How can a small protein grip a helical surface where oily leucines and aromatic rings lie among charged and polar side chains? Covering the oily groups releases water, but any polar group buried with them needs a new partner. That is the problem posed by this target, a PA2169 family four-helix-bundle protein from an unclassified Mucilaginibacter.

The target sequence is: MENTRATVDILNDLVQINNDRIRGFQHALNDVKDGDTDIRYLFTNCIGQSHQFKMELATEVQALSNPKDVQNNSSVPGALHRTWLDLKAKFSSHTTHSILEDCEFGEDTIIKTYTLALDEDYIPAYIREMLTKHKVILQKSHDEVRSLRDAVAH

The starting design, a 79-residue minibinder, is: SKEFDKEIDELIEEIKKLLKELEERGPNEEIKQKIEVVEEILKEIEKYRRKGKLSKWQKAKIIMILERILKYLKGMANQ

Structure prediction before any mutation:
């Protein structure tokens, strides 16, 4: 019961960081040039990935919650994620390289969050498998963002 | 968990030092706004730590947030 509540808190935090990822890539998509087709395609795919991840995470939150446990899932990490997103937006520039740097930073953040979640030994095996699958996909996206960033002239 | 608390304290102190250095560069509205956002984040962290309700997981997440803030501030200081 205590471990179920802790698992739900982790899953809700992962929903929120996927929300942050969607907002970050939407902002990046608005800032890149129309002619940067490969970059725009990657950003659109990342947004779609996070929408899918949120659906899968929310399904497990629903399955593990009861009416009493669903009450107010605000957590310190969730509030701090939203504040951090505001901070990151204020530091953003509009060069293609800097936009990709911000995206790579966002990918580092969500990957580290999944890694920390996977370090918890109380997470049920089927949820651990789901989070591992998400992390694999996130790592591929991170490597693609880094590759595009490094291809842009310094 | 005591290791996480020590790391949070060390990161906050390093961030505060860097904020002071940035303030000493003189007036810059953009830097001032960024300092204010960072100070609000630190205030919220201290508020929740005083309540004594942070799990190990939540402390680890705070460390991650603080590490990224520090990286951003170091980038600003190098400009």
């Amino acid at each position: 019961m205590e471990n179920t509540r802790a698992t739900v808190d982790i899953l809700n935090d992962l929903v929120q960081i996927n929300n942050d990822r969607i907002r970050g890539f939407q902002h990046a998509l608005n800032d890149v040039k129309d002619g940067d087709t490969d970059i725009r395609y990657l950003f659109t795919n990342c947004i779609g990935q996070s929408h899918q991840f949120k659906m899968e995470l929310a399904t497990e939150v629903q399955a593990l919650s009861n009416p009493k446990d669903v009450q107010n899932n605000s957590s310190v990490p969730g509030a701090l994620h939203r504040t951090w997103l505001d901070l990151k937006a204020k530091f953003s520039s509009h060069t293609t390289h800097s936009i990709l740097e911000d995206c790579e930073f966002g990918e580092d953040t969500i990957i580290k969050t999944y890694t920390l979640a996977l370090d918890e030994d109380y997470i049920p095996a089927y949820i651990r498998e789901m989070l591992t699958k998400h992390k694999v996909i996130l790592q591929k996206s991170h490597d693609e963002v880094r590759s595009l960033r490094d291809a842009v002239a310094h | 968990s005591k290791e996480f608390d020590k790391e949070i304290d060390e990161l906050i102190e390093e961030i505060k030092k860097l904020l002071k250095e940035l303030e000493e560069r003189g007036p810059n509205e953009e830097i001032k706004q960024k300092i204010e956002v960072v100070e609000e984040i630190l205030k919220e962290i201290e508020k929740y730590r005083r309540k004594g309700k942070l799990s190990k997981w939540q402390k680890a997440k705070i460390i991650m947030i603080l590490e990224r803030i520090l990286k951003y501030l170091k980038g600003m200081a190098n400009q």

Every structure here is predicted, and every verdict on binding is computed from those models rather than measured. Each mutant is made from and compared with the best design so far, called the reference, and all swaps are in the binder.

What does Y48->R/R68->W do to the starting design? Predicted binding stays about level. Binder W68 keeps the contact with target F105 and adds W84, while R48 only grazes target V76, where the tyrosine rested. A gain may cancel a loss, and the reference stands.

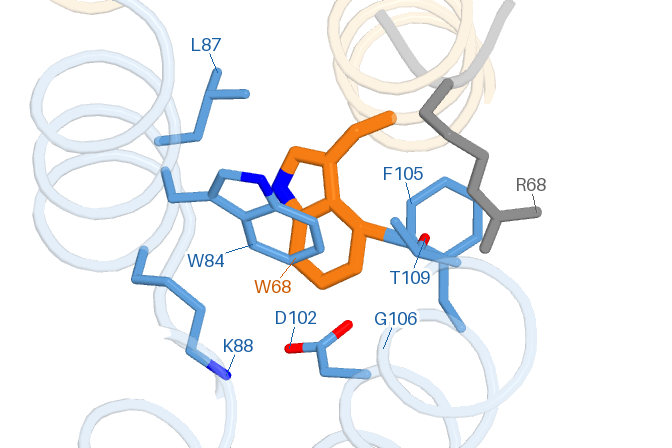
R68->W is shown with the old side chain gray, the new one orange, and target residues, including W84 and F105, blue. The close-ups each come from a single predicted structure, whose polar contacts are dashed; the text goes by what most predictions agree on, which may be fewer bonds.

How does K34->N/E44->L/K61->L/R68->E fare? It is computed to be roughly neutral and is set aside. Binder N34 still meets target F91, L44 settles against target L80, L61 reaches target T113, and E68 hydrogen-bonds to target T109. The binder shifts position, with no evident net benefit.

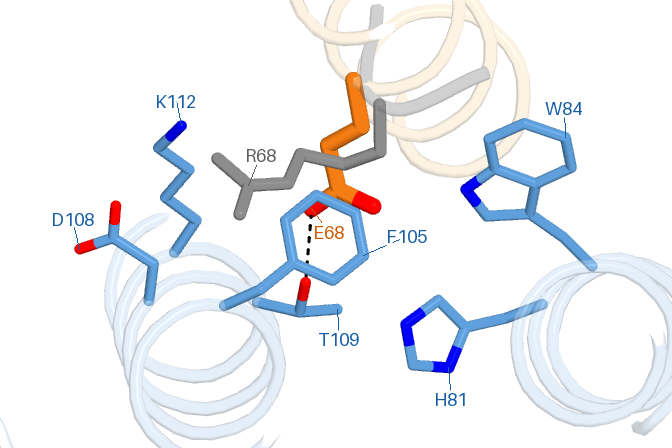
R68->E is shown near target F105 and T109.

What about K61->I alone? It is predicted to boost binding and becomes the reference. Both side chains lie against target P77, so the contacts do not explain the gain. Isoleucine may simply cost less to bury than charged lysine.

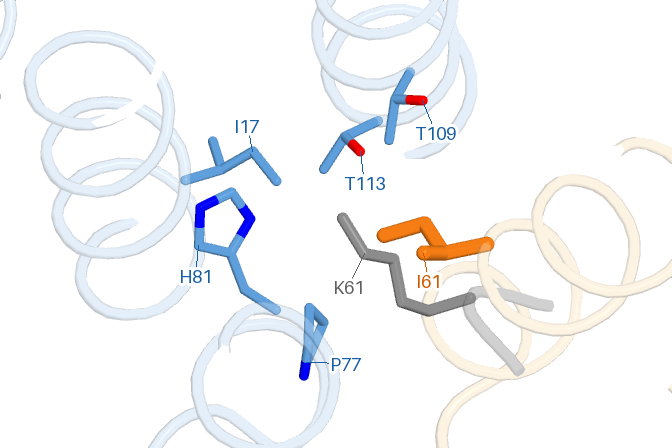
K61->I is shown among target I17, P77 and T109.

Where does K34->V/E44->I/Q58->I/R68->W lead? This mutant is expected to be a weaker binder and is dropped. In the reference, binder K34 meets target K90 and F91, Q58 meets target P77, and R68 meets target W84 and F105. The mutant cannot be placed reliably on the target, and no single swap can be blamed.

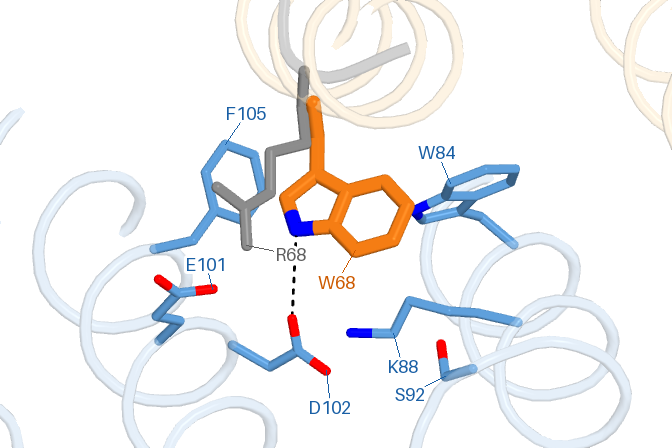
R68->W is shown near target W84, D102 and F105.

Does W57->F/I69->V make a difference? Hardly any is predicted, so the reference stays. Binder F57 covers much the same patch as tryptophan but cannot hydrogen-bond to target D13, and position 69 remains only lightly engaged.

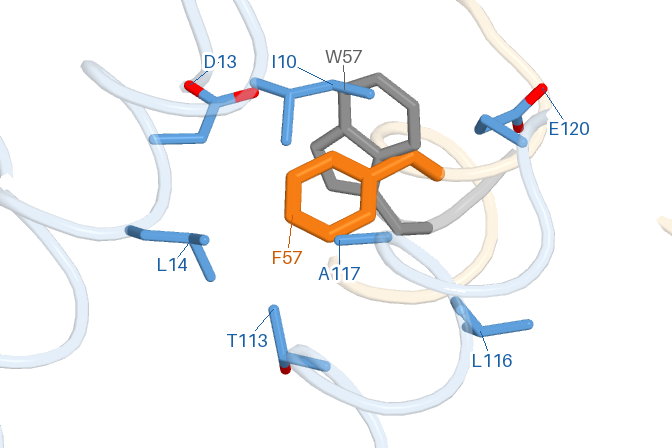
W57->F is shown near target D13, T113 and L116.

What follows from the charge reversal K71->E? Computed binding is essentially unchanged, and the swap is not kept. Neither side chain makes a lasting contact with the target.

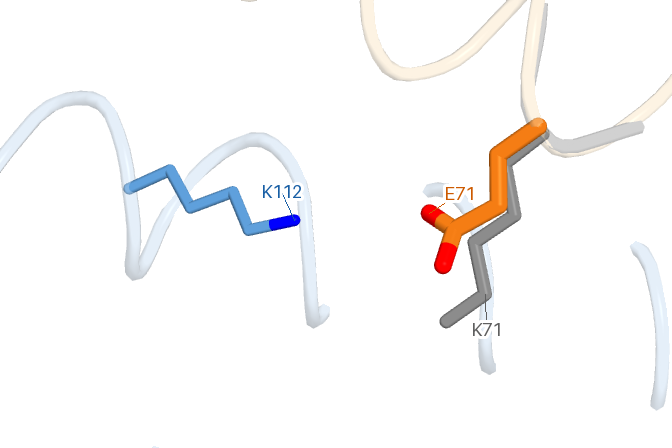
K71->E is shown with target K112, the old binder overlaid on the new pose.

How does L54->P behave in the binder's loop? It too is predicted to be neutral and is left behind. Proline gives up leucine's contact with target V76, which suggests that this contact is dispensable.

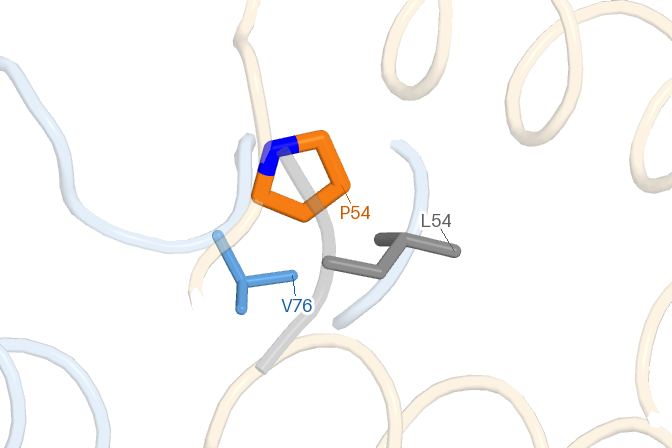
L54->P is shown with target V76.

What happens with I41->Q/Y48->I in the second helix? Expected binding is similar, and the reference holds. Binder Q41 gains a hydrogen bond to target T83, while position 48 trades target V76 for L80. Packing lost elsewhere, including that of binder V37 on target L87, may offset the new bond.

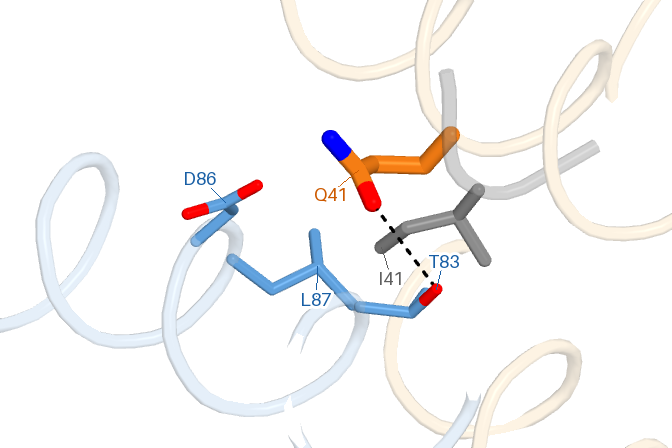
I41->Q is shown near target T83, D86 and L87.

And E44->D/A60->I/I65->V/Y72->F? The combination is predicted to destabilize the complex and is discarded. Binder I65 and Y72 originally rest on target L80 and F91, respectively. The mutant yields no trustworthy bound arrangement, leaving the cause unresolved.

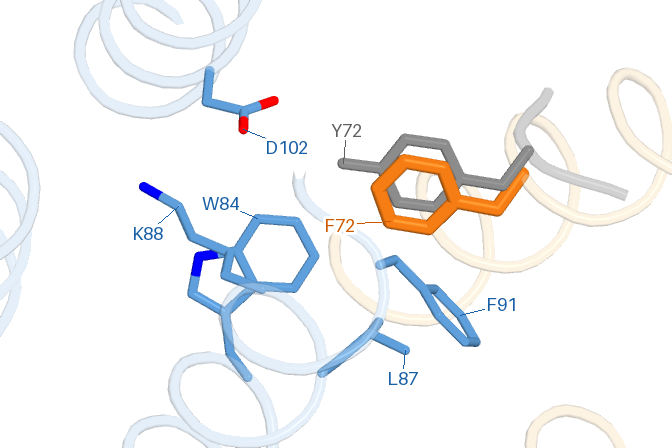
Y72->F is shown near target W84, F91 and D102.

What comes of Q33->E/W57->L? It is predicted to boost binding greatly and becomes the reference. Binder E33 forms a salt bridge with target K90, which glutamine only brushed. L57 stays against target T113 and L116, and binder S55 takes over from tryptophan in hydrogen-bonding to target D13. Binder I61 also reaches target I17. The smaller leucine may let the helices settle together, though the two swaps are not tested separately.

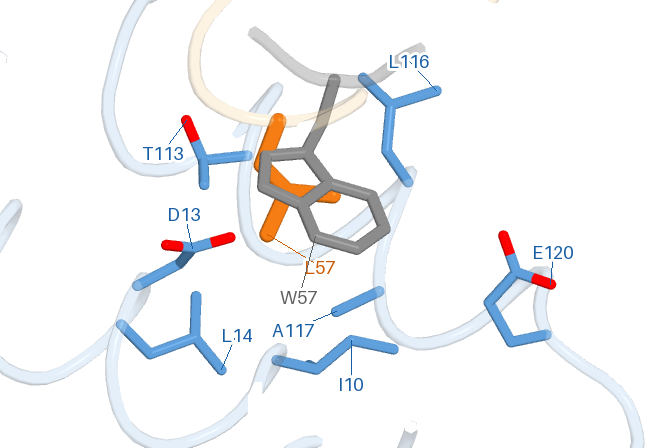
W57->L is shown near target D13, T113 and L116.

How does E40->K/I41->L/E44->Q/A60->L compare? It is predicted to stabilize the complex, and all four swaps carry forward. Binder K40 and Q44 now rest on target T83, which the glutamates scarcely reached, and Q44 hydrogen-bonds to it. L41 keeps isoleucine's partners, while L60 extends to target K112 and L116. Binder F4 also meets target L116, and Y48 bonds to the backbone of target V76. Better polar pairing and fuller packing plausibly share the credit.

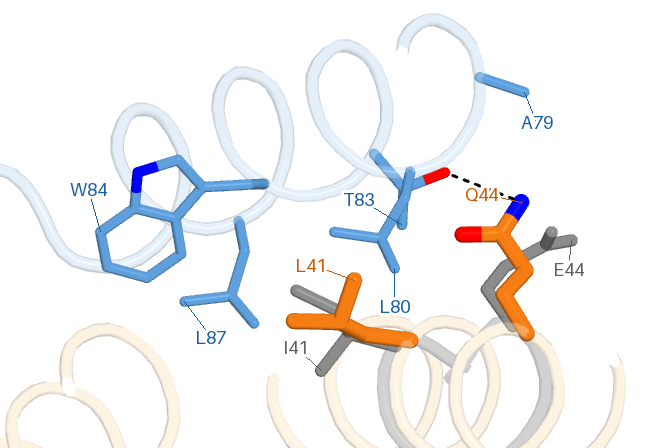
I41->L/E44->Q is shown near target L80, T83, W84 and L87.

Does E33->K/M76->E alter the picture? Predicted binding barely moves, so the reference remains. Binder E33 by now only skims target K90, as does K33, and E76 touches target F91 as methionine did. The earlier salt bridge therefore seems inessential.

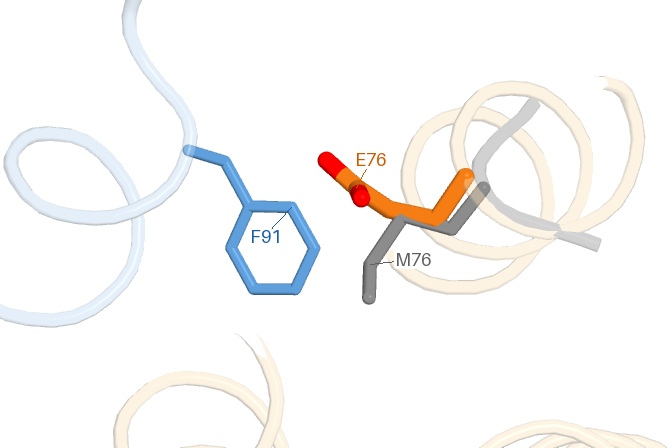
M76->E is shown with target F91.

What is the effect of F4->V/Y72->F? This mutant is expected to be a much weaker binder and is rejected. Binder V4 no longer reaches target L116, and F72 loses both the hydrogen bond to target D102 and the contact with F91. Either swap, or both, could be responsible.

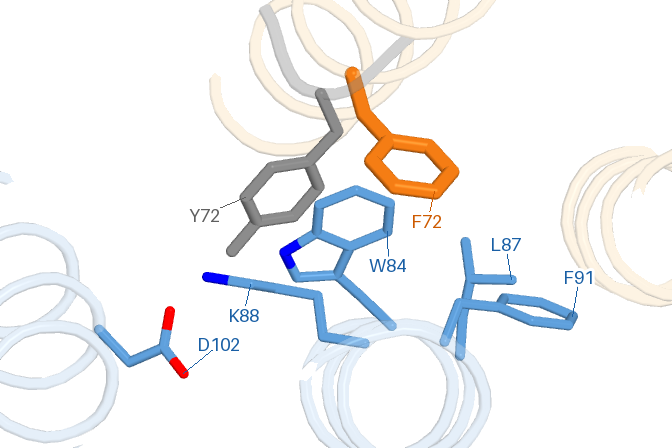
Y72->F is shown among target W84, L87, F91 and D102.

Does M64->L matter? It is computed to make little difference, and methionine stays. Leucine loses target D108 but still covers F105, T109 and K112, apparently enough to do the same job.

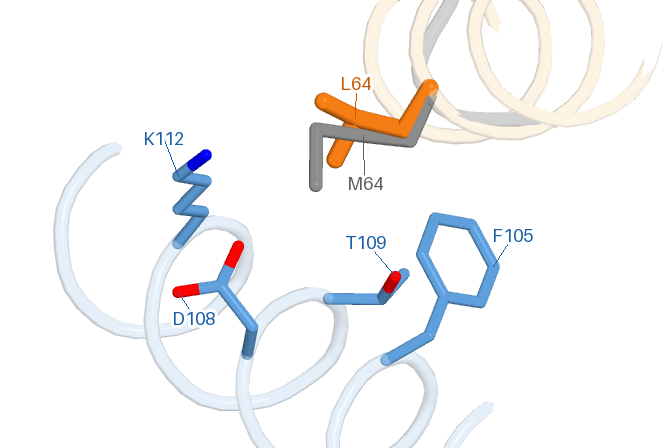
M64->L is shown near target F105, D108, T109 and K112.

How about R68->F? It is predicted to diminish binding sharply, so arginine stays. Phenylalanine still lies against target W84 and F105 but cannot form arginine's salt bridge with D102, and binder Y48 loses its backbone hydrogen bond. Leaving the aspartate unpaired may be costly. The earlier neutral mutants carrying tryptophan or glutamate here came from a design without that bridge, so its importance may depend on how the binder sits.

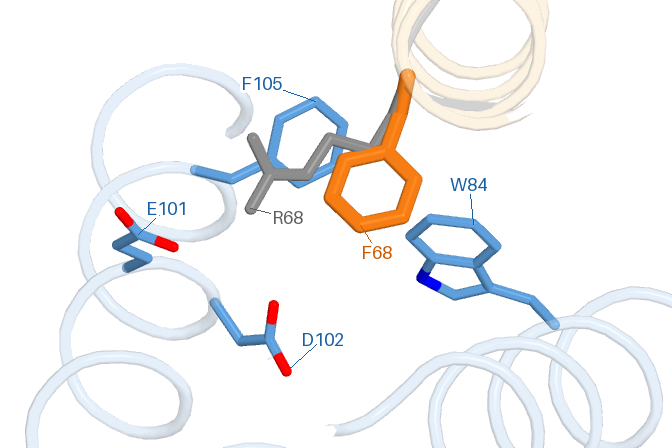
R68->F is shown near target W84, D102 and F105.

What does V37->F/V38->S bring? The pair is computed to be unfavorable and is not adopted. Binder F37 loses valine's contact with target L87, and S38 hardly reaches target L87 and F91. Poorer coverage of this oily patch is a likely cause.

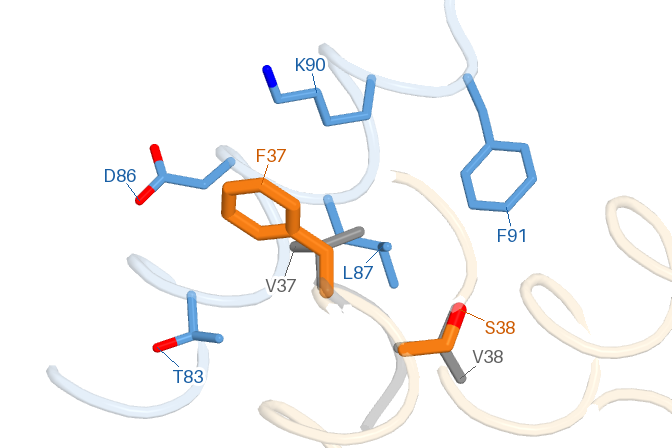
V37->F/V38->S is shown near target L87, K90 and F91.

Where does Y72->W land? It is expected to bind about as well as the reference, which is retained. Tryptophan keeps target W84, L87 and F91 and adds K88, but lacks the bond to D102. That bond thus seems dispensable, at least with a larger ring in place.

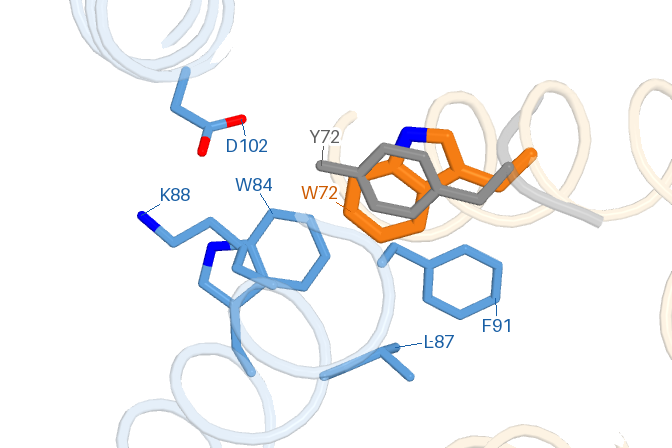
Y72->W is shown near target W84, K88 and F91.

What results from V37->K/L57->Y? It is predicted to destabilize the complex severely and is dropped. Binder K37 loses target D86 and puts a charge beside target L87 and K90, while Y57 trades target L14 for I10. Binder F4 loses its contact and Y48 its backbone bond. Since earlier references accommodate a ring at 57, albeit with weaker predicted binding, both charge and bulk remain suspects.

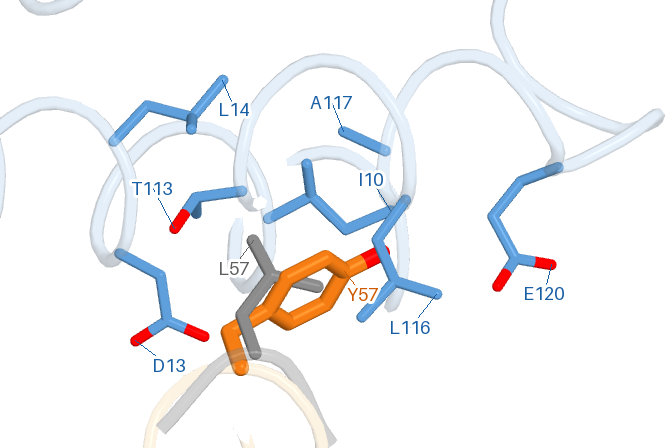
L57->Y is shown near target I10, D13, L14 and L116.

How does L41->W/Y48->M/L60->Y/Y72->F turn out? It is predicted to diminish binding, leaving the reference in place. The new side chains keep the same packing partners, but the hydrogen bonds to target D102 and the V76 backbone disappear. Those losses or crowding by larger rings could explain the result.

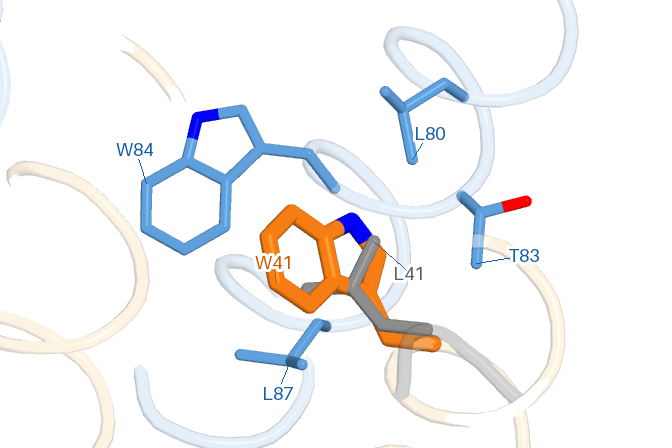
L41->W is shown near target L80, T83, W84 and L87.

The best design overall carries Q33->E/E40->K/I41->L/E44->Q/W57->L/A60->L/K61->I. Its interface is confidently modelled, and it is expected to be a far stronger binder than the start.

Its sequence is: SKEFDKEIDELIEEIKKLLKELEERGPNEEIKEKIEVVEKLLKQIEKYRRKGKLSKLQKLIIIMILERILKYLKGMANQ

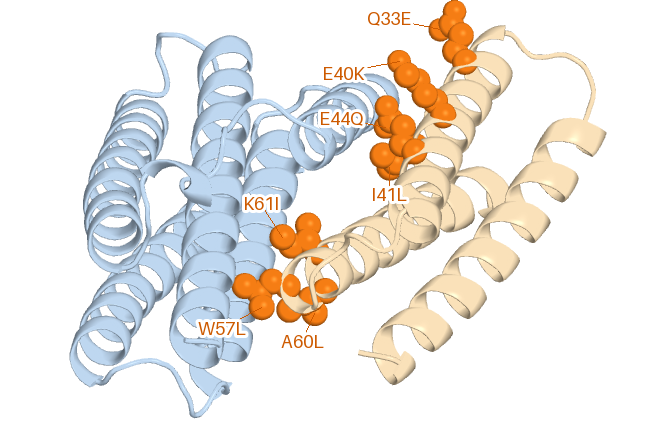
The final complex is shown with the target pale blue, the binder pale orange, and side chains that differ from the start as orange spheres.

What, then, does this target want? The predictions favor medium-sized aliphatic side chains along the binder's second and third helices. Binder V37, V38 and L41 cover the patch around target L87, while binder L57, L60 and I61 cover the region of target I17, T113 and L116. Of these, only I61 has its benefit shown in isolation. Methionine or leucine serves at binder position 64, and tyrosine or tryptophan at 72.

Around that core, the predictions favor matched polar groups, most clearly binder R68, which lies against target W84 and F105 while pairing with D102. Binder Q44, Y48 and S55 add hydrogen bonds to target T83, the V76 backbone and D13, respectively, whereas binder positions 33, 71 and 76 appear tolerant of charge changes. The clearest thing to avoid is phenylalanine at 68. Replacing the valines at 37 and 38, shrinking F4, returning a ring to 57 and placing phenylalanine at 72 also look risky, though each is seen only alongside other swaps.